# An antibody Fv against a Flavobacteriaceae tRNA pseudouridine synthase

## The starting interface

The starting design was an antibody Fv whose heavy chain (HC) and light chain (LC) both contacted the target, a tRNA pseudouridine synthase from Flavobacteriaceae, possibly a single domain of it. Nothing was assayed, and all structures and effects on binding were computed.

Target: MACPEEVDLNHRLKTNKLRYFIELSYNGKNYHGWQIQPNAISIQEVLEQVLTTLLRTRIGVVGAGRTDAGVHATQIFAHFDSENSLDEKEFVYKLNSILPKTIVVANVSSV

Starting design: VH: QVQLVQSGAEVKKPGASVKVSCKASGYTFTDSGMSWVRQAPGQGLEWMGVIDTDGDTTYAQKLQGRVTMTTDTSTSTAYMELRSLRSDDTAVYYCARLDLIGMTVWGQGTTVTVSS VL: DIQMTQSPSSLSASVGDRVTITCRASEDIRRKLSWYQQKPGKAPKLLIYAAIVLRTGVPSRFSGSGSGTDFTLTISSLQPEDFATYYCQQDDDTPTFGQGTKLEIK

Predicted complex (target, then binder):
């Protein structure tokens, strides 16, 4: 079985894109959870819309894992692919300046 | 399919009250708040208030004391009641589902006419 | 309450034109600005939120820009179906709408 670094390299060579992981938290009181819901907007849909706008091309987001980080908070790990390299600290700042107040991005990192 | 269907047009005299209903279908009613927006003839949109998923309300300052927003989760219906009507309350009244990005789904509107 | 002032109040343009509508807030609202489109006899439709973010399904000819107090909606190549009134709305505090901009197609 290929190690995580080898799998990530093969993905980039295959798609000509760079993979980024994103760690975020949100208060779950008024959300439908992570997955896109047919009848209501989800955190995944909002993140895809924000990324698509910022990166000026359609961006899909795939959830990688989820934990409860407190009584009313949920932590989510997800990934997306970008055609261009990102300044990770600057991108975290941009995301947090646009996302709804209840969603906070903690980290964006290349793999 | 997500829908908000509002009650029919109303004609009222000054001093009366009106209660507009907004029935939701196609989504889990308790997952989103409900906003109310009105529009006087030939005028712009005016935000009236919101009721959240816990039943907590916030009203526009101009309407505080005259408006009540409620929900009935058993029928997936939101209500807006405006009391002590005046002629300048003549408007189309909209309900709109409030999601984390804004008012994403709107009802068809209810015309309320206040005339003596 | 935060006042939202739109400019112009109305305009006429031809199919294919680039159209720009501005919205000014009475105080800093960061990027907490949305754009709504309303066609005659219809409920408003949310196009753009957070000043710049397009909803899925909104044509890419629509774009938003700005932060702080000055915001712009741009339609890069006007289509016949874009005839409508456009409203900005802030939600940094108690929501308020601009007075609207009526866009007429020549």
């Amino acid at each position: 079985m290929a190690c995580p670094e080898e799998v990530d390299l093969n993905h980039r060579l295959k798609t000509n894109k760079l993979r980024y992981f994103i760690e975020l938290s949100y208060n779950g009181k008024n959300y439908h959870g992570w997955q896109i819901q047919p009848n209501a907007i989800s955190i995944q849909e909002v993140l895809e819309q924000v990324l698509t706008t910022l990166l000026r091309t359609r961006i899909g987001v795939v959830g990688a894992g989820r934990t409860d980080a407190g009584v009313h908070a949920t932590q989510i790990f997800a990934h997306f692919d970008s055609e261009n390299s990102l300044d990770e600290k600057e991108f975290v700042y941009k995301l947090n300046s646009i996302l709804p107040k209840t969603i906070v991005v903690a980290n964006v990192s290349s793999v | 399919q997500v829908q908000l269907v509002q009650s029919g047009a109303e004609v009222k005299k000054p001093g009366a009250s009106v209660k507009v209903s907004c029935k939701a279908s196609g989504y889990t009613f308790t997952d989103s708040g409900m906003s109310w927006v009105r529009q006087a003839p030939g005028q712009g949109l005016e935000w009236m208030g919101v009721i959240d998923t816990d039943g907590d309300t916030t009203y526009a300052q101009k309407l505080q004391g005259r408006v009540t927003m409620t929900t009935d989760t058993s029928t997936s219906t939101a209500y807006m009641e405006l009391r002590s009507l005046r002629s300048d309350d003549t408007a189309v009244y909209y309900c709109a589902r409030l999601d984390l990005i804004g008012m994403t789904v709107w009802g068809q509107g209810t015309t309320v006419t206040v005339s003596s | 309450d935060i006042q939202m002032t739109q400019s112009p109040s109305s305009l006429s343009a031809s199919v294919g034109d680039r159209v720009t509508i501005t919205c000014r807030a009475s105080e800093d609202i960061r990027r907490k600005l949305s754009w709504y489109q309303q066609k005659p006899g219809k409920a408003p439709k949310l196009l753009i939120y957070a000043a710049i973010v397009l909803r899925t399904g909104v044509p890419s000819r629509f774009s938003g820009s700005g932060s702080g107090t000055d915001f712009t909606l741009t339609i890069s190549s006007l289509q016949p179906e874009d005839f409508a009134t456009y409203y900005c709305q802030q939600d940094d505090d108690t929501p308020t709408f601009g007075q609207g901009t009526k866009l007429e197609i020549k």

Residues are numbered sequentially along each chain, without an antibody numbering scheme. The HC lay against a target loop carrying Lys29, His32 and Asn39, while HC Leu100 and Ile101 in CDR-H3 packed around target Val46. CDR-L2 ran along the target helix bearing Gln49, Val50 and Thr53. Each variant was built on and compared with the parent, the best design up to that point.

## CDR-H1, CDR-L3 and CDR-L2

Introduced into the starting design, HC Asp31 to Phe and LC Asp92 to Thr produced a predicted gain in binding. In CDR-H1, Phe31 gave up the aspartate's hydrogen bond to target His32 but still packed against it, as suits an aromatic ring. LC position 92, in CDR-L3, made no stable contact in either form. Elsewhere, HC Asp56 formed a salt bridge with target Lys29, LC Arg30 was no longer near the like charge of target Lys101, and HC Leu100 lost contact with target Pro100. The mutations could not be credited separately, and both were carried forward.

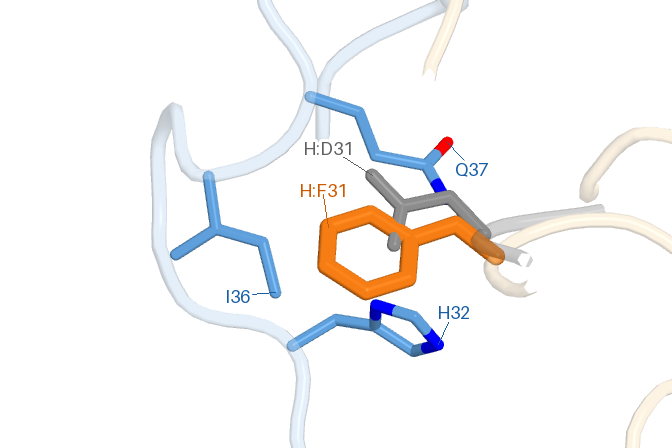
HC Asp31 to Phe beside target His32, Ile36 and Gln37, with the old side chain gray, the new one orange and target residues blue. In every panel, a dashed line is a polar contact in that particular model; the text goes by what most predictions agree on, which may be fewer bonds.

For LC Val53 to Asp, the computed verdict was a large loss. This CDR-L2 valine had packed against target Gln49, Val50 and Thr53, and the variant could not be placed reliably. Burying a carboxylate against this uncharged stretch of helix was probably costly, and the parent was kept.

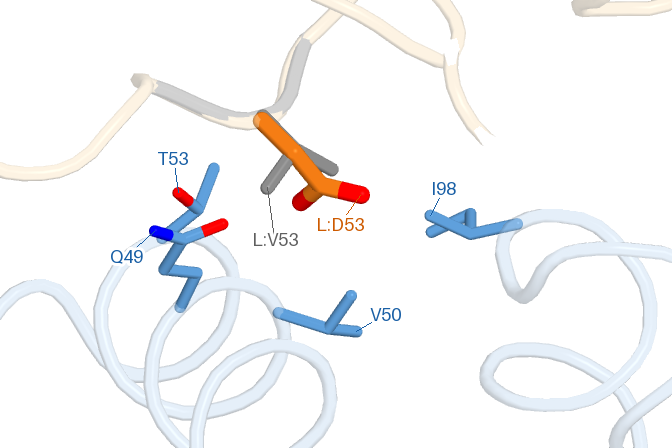
LC Val53 to Asp, overlaid on the parent's pose, with target Gln49, Val50, Thr53 and Ile98.

## CDR-H1 and CDR-H2

HC Tyr27 to Trp with HC Asp54 to Trp appeared to weaken predicted binding. Tyr27 in CDR-H1 had only grazed target Asn39, as Asp54 in CDR-H2 had target Lys29. The model of the variant complex was uncertain. Either bulky ring may have fitted poorly, and neither was retained.

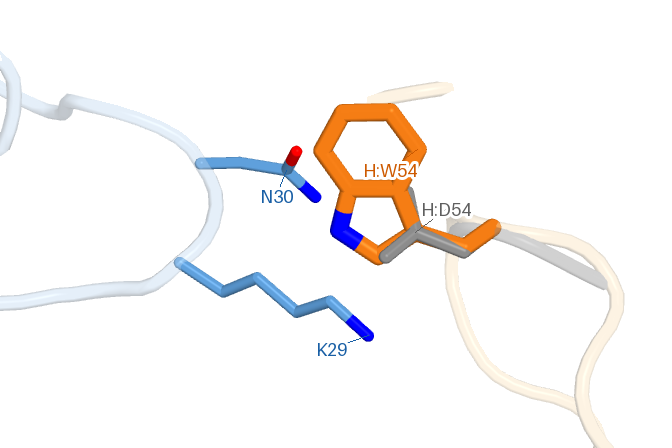
HC Asp54 to Trp, overlaid on the parent's pose, with target Lys29 and Asn30.

HC Met34 to Ile was expected to leave the Fv about as able to bind as before. Neither side chain made a lasting target contact from this CDR-H1 position, consistent with a hydrophobic exchange away from the interface. Met34 stayed.

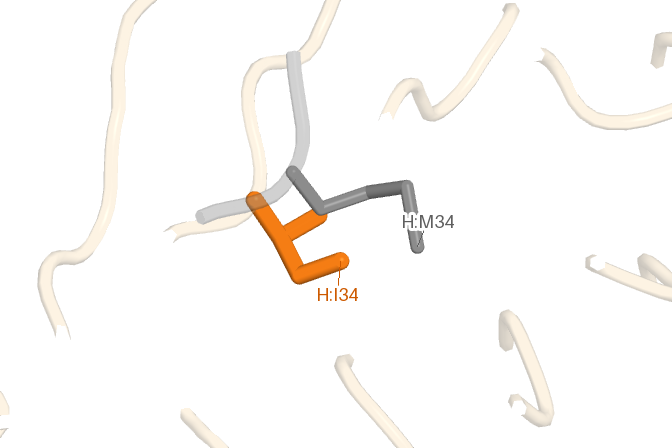
HC Met34 to Ile, with no target residue near enough to show.

Placed in the parent, HC Asp56 to Ile produced no net change in modelled binding. The CDR-H2 salt bridge to target Lys29 disappeared, and the isoleucine found no partner. LC Thr56 gained a hydrogen bond to target Glu45, while HC Asp99 lost its packing on target Ile41. The salt bridge thus seemed dispensable, although the mutation was not adopted.

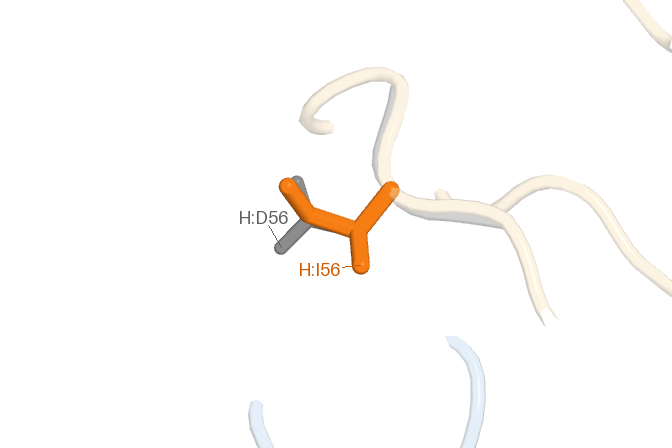
HC Asp56 to Ile, with the parent overlaid on the new pose and no target residue near enough to show.

## CDR-L1, CDR-H3 and the LC framework

LC Arg31 to Tyr was evaluated as a predicted gain. The arginine in CDR-L1 had packed on target Ile98, whereas the tyrosine covered both Ser97 and Ile98. A backbone hydrogen bond also appeared between HC Phe31 and target Tyr31. A flat, uncharged ring plausibly suited this helical surface better than a flexible cation, and the variant became the parent.

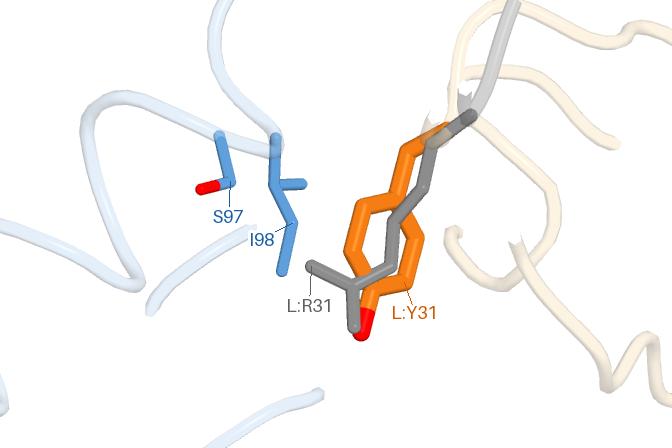
LC Arg31 to Tyr with target Ser97 and Ile98.

HC Asp99 to Thr together with LC Tyr49 to Asn seemed to hurt predicted binding severely. Asp99 in CDR-H3 had packed on target Ile41, and the framework Tyr49 had both packed against and hydrogen-bonded to target Gln49. No dependable pose emerged. Asparagine lacks the reach and surface of tyrosine, but the loss could not be assigned to either mutation, and both were dropped.

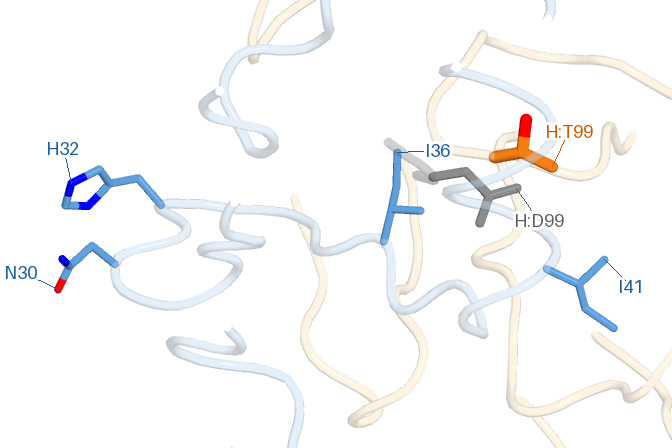
HC Asp99 to Thr with target Asn30, His32, Ile36 and Ile41.

## The LC loops

The LC Asp93 to Gly variant was predicted to bind about as well as the parent. It removed a salt bridge from CDR-L3 to target Lys101. HC Phe31 also lost its backbone bond to target Tyr31, while LC Thr56 gained a hydrogen bond to target Glu45. Exposed ion pairs often contribute little because water competes for both charges, which may have applied here. Asp93 remained.

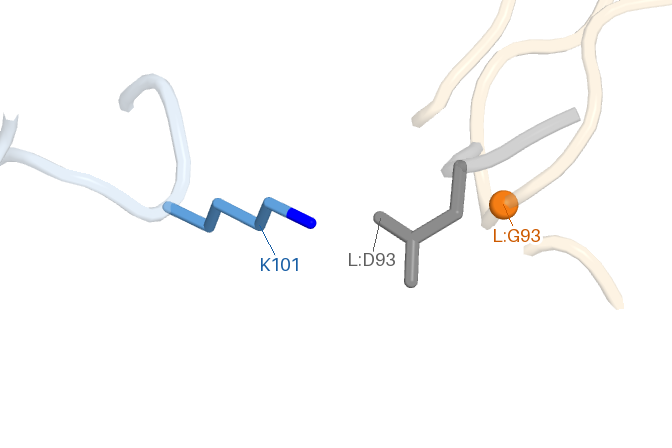
LC Asp93 to Gly with target Lys101.

Introducing LC Arg55 to Tyr produced a gain in computed binding. The arginine in CDR-L2 had made no persistent contact, but the tyrosine packed on target Ile41, and HC Leu100 again packed on target Pro100. The ring probably extended the nonpolar cover that CDR-H3 gave Ile41. This mutation was carried forward.

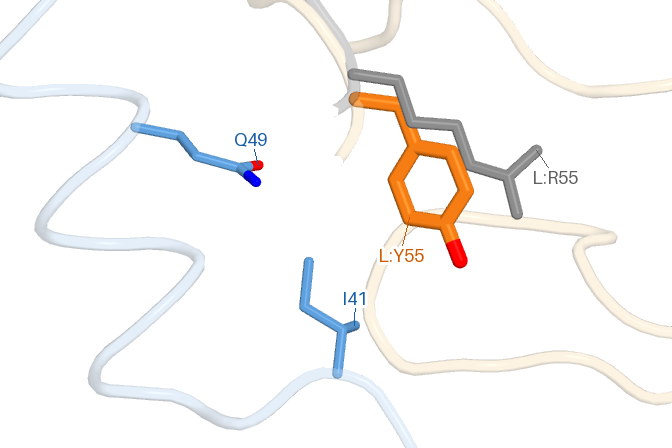
LC Arg55 to Tyr with target Ile41 and Gln49.

For LC Arg30 to Asp, the model returned a gain in binding. In CDR-L1, the arginine had only brushed target Asn96 and Ser97, and the aspartate only brushed Ser97, so direct contacts did not explain the result. The charge reversal may have suited a region containing target Lys94 and Lys101. The variant became the parent.

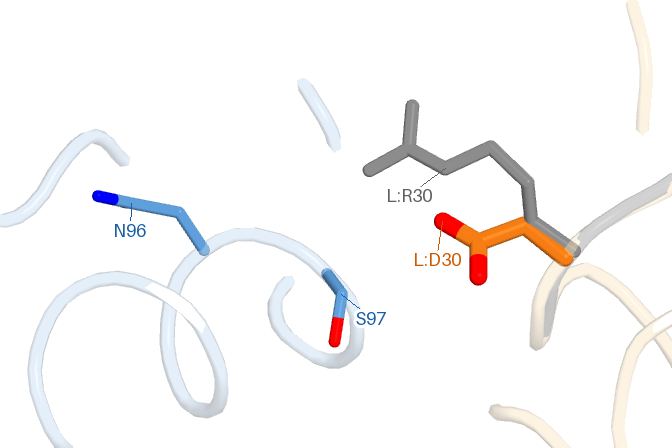
LC Arg30 to Asp with target Asn96 and Ser97.

## CDR-L2 and its surroundings

LC Val53 to Leu appeared to reduce predicted binding sharply. Valine had packed on target Gln49 and Val50, whereas leucine met Thr53 instead. HC Ile101 lost target Val46, LC Tyr55 lost target Ile41, and LC Tyr31 lost a hydrogen bond to target Lys94. New contacts, including a hydrogen bond from HC Asp54 to target His72, did not compensate. Hydrophobicity alone was apparently insufficient here, and valine was kept.

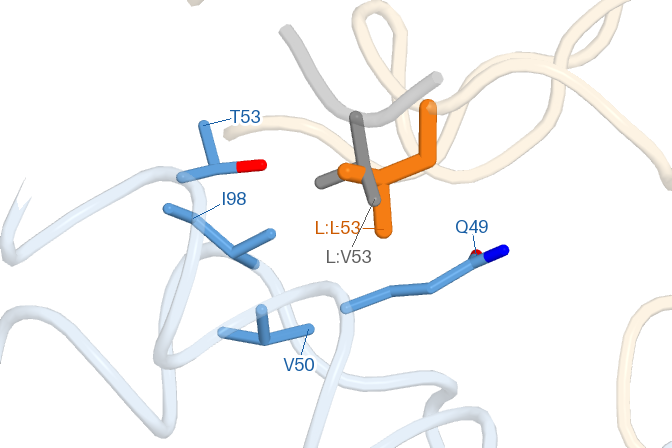
LC Val53 to Leu with target Gln49, Val50, Thr53 and Ile98.

LC Thr56 to Asn was expected to leave the Fv far less able to bind. Threonine had hydrogen-bonded to target Gln49, and the variant yielded no trustworthy pose. Asparagine can also form hydrogen bonds, so the loss suggested a need for threonine's particular geometry. The mutation was discarded.

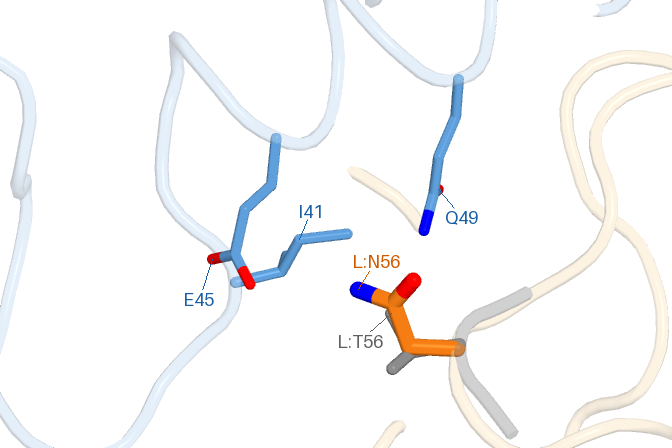
LC Thr56 to Asn, overlaid on the parent's pose, with target Ile41, Glu45 and Gln49.

Combined in the parent, HC Ser32 to Ala and LC Thr56 to Pro produced a predicted loss. Serine in CDR-H1 had hydrogen-bonded to target Gln37, while alanine merely grazed target Asn30. Proline packed on target Gln49 without threonine's hydrogen bond, and LC Tyr55 lost target Ile41. Removing either hydroxyl could have been responsible, and neither mutation was kept.

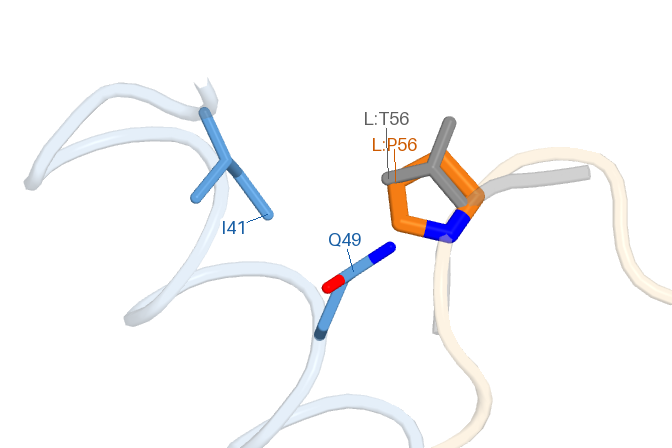
LC Thr56 to Pro with target Ile41 and Gln49.

The computed verdict on LC Val53 to Tyr was a loss. Tyrosine kept the packing on target Gln49 and Val50 and added hydrogen bonds to Thr53 and the Gln49 backbone, but the pose shifted. The HC gained contacts with target Asn30, His32 and Pro38. However, HC Gly26 lost its bond to target Asn39, HC Ile101 left target Val46, and LC Tyr31 lost its bond to target Lys94. The ring was probably too large for the original arrangement, and the parent stood.

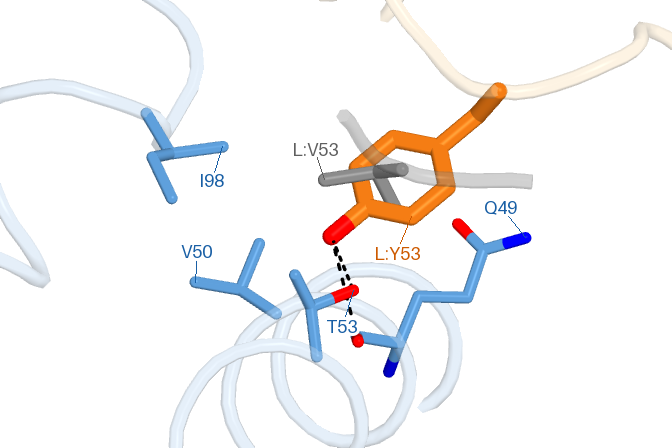
LC Val53 to Tyr with target Gln49, Val50, Thr53 and Ile98.

LC Ile52 to Thr seemed to hurt modelled binding greatly and was not adopted. Isoleucine had packed on target Thr53, which the smaller, more polar threonine hardly reached. HC Leu100 also lost target Ile103, and LC Tyr55 lost target Ile41, suggesting that this contact helped seat the wider interface.

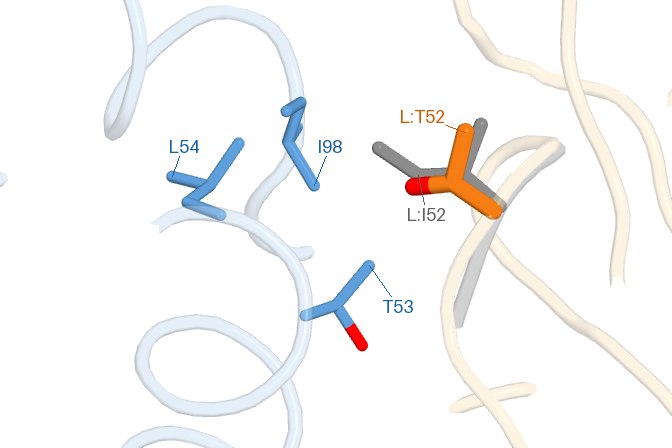
LC Ile52 to Thr with target Thr53, Leu54 and Ile98.

## The resulting interface

The best design carried HC Asp31 to Phe, LC Arg30 to Asp, LC Arg31 to Tyr, LC Arg55 to Tyr and LC Asp92 to Thr. It was predicted to bind far better than the starting design, with a confidently modelled interface.

Final design: VH: QVQLVQSGAEVKKPGASVKVSCKASGYTFTFSGMSWVRQAPGQGLEWMGVIDTDGDTTYAQKLQGRVTMTTDTSTSTAYMELRSLRSDDTAVYYCARLDLIGMTVWGQGTTVTVSS VL: DIQMTQSPSSLSASVGDRVTITCRASEDIDYKLSWYQQKPGKAPKLLIYAAIVLYTGVPSRFSGSGSGTDFTLTISSLQPEDFATYYCQQDTDTPTFGQGTKLEIK

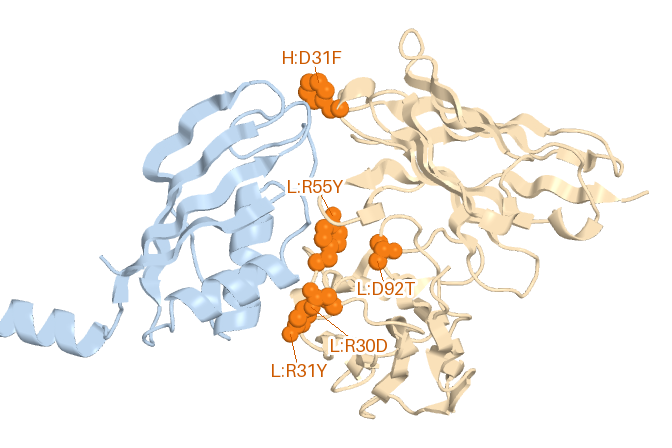
The final complex, with the target pale blue, the Fv pale orange and side chains that differ from the start as orange spheres.

The predictions favored a close fit of CDR-L2 to the target helix: a sizeable nonpolar residue at LC Ile52 against target Thr53, compact LC Val53 against target Gln49 and Val50, and the LC Thr56 hydroxyl bonded to target Gln49. They also favored aromatic rings at LC Tyr31, over target Ser97 and Ile98, and LC Tyr55, on target Ile41, along with an acidic rather than basic residue at LC position 30.

HC Leu100 and Ile101, never mutated, supplied a hydrophobic centre around target Ile41, Ile43, Val46 and Ile103. HC Phe31 packed on target His32, Gln37 and Pro38, while HC Ser32 and LC Tyr49 hydrogen-bonded to target Gln37 and Gln49, respectively, though these three positions were tested only in pairs of mutations. The salt bridges from HC Asp56 and LC Asp93 appeared individually optional. The predictions argued most clearly against negative charge or extra bulk at LC position 53, a smaller polar residue at LC position 52, and replacing the LC Thr56 hydroxyl with an amide.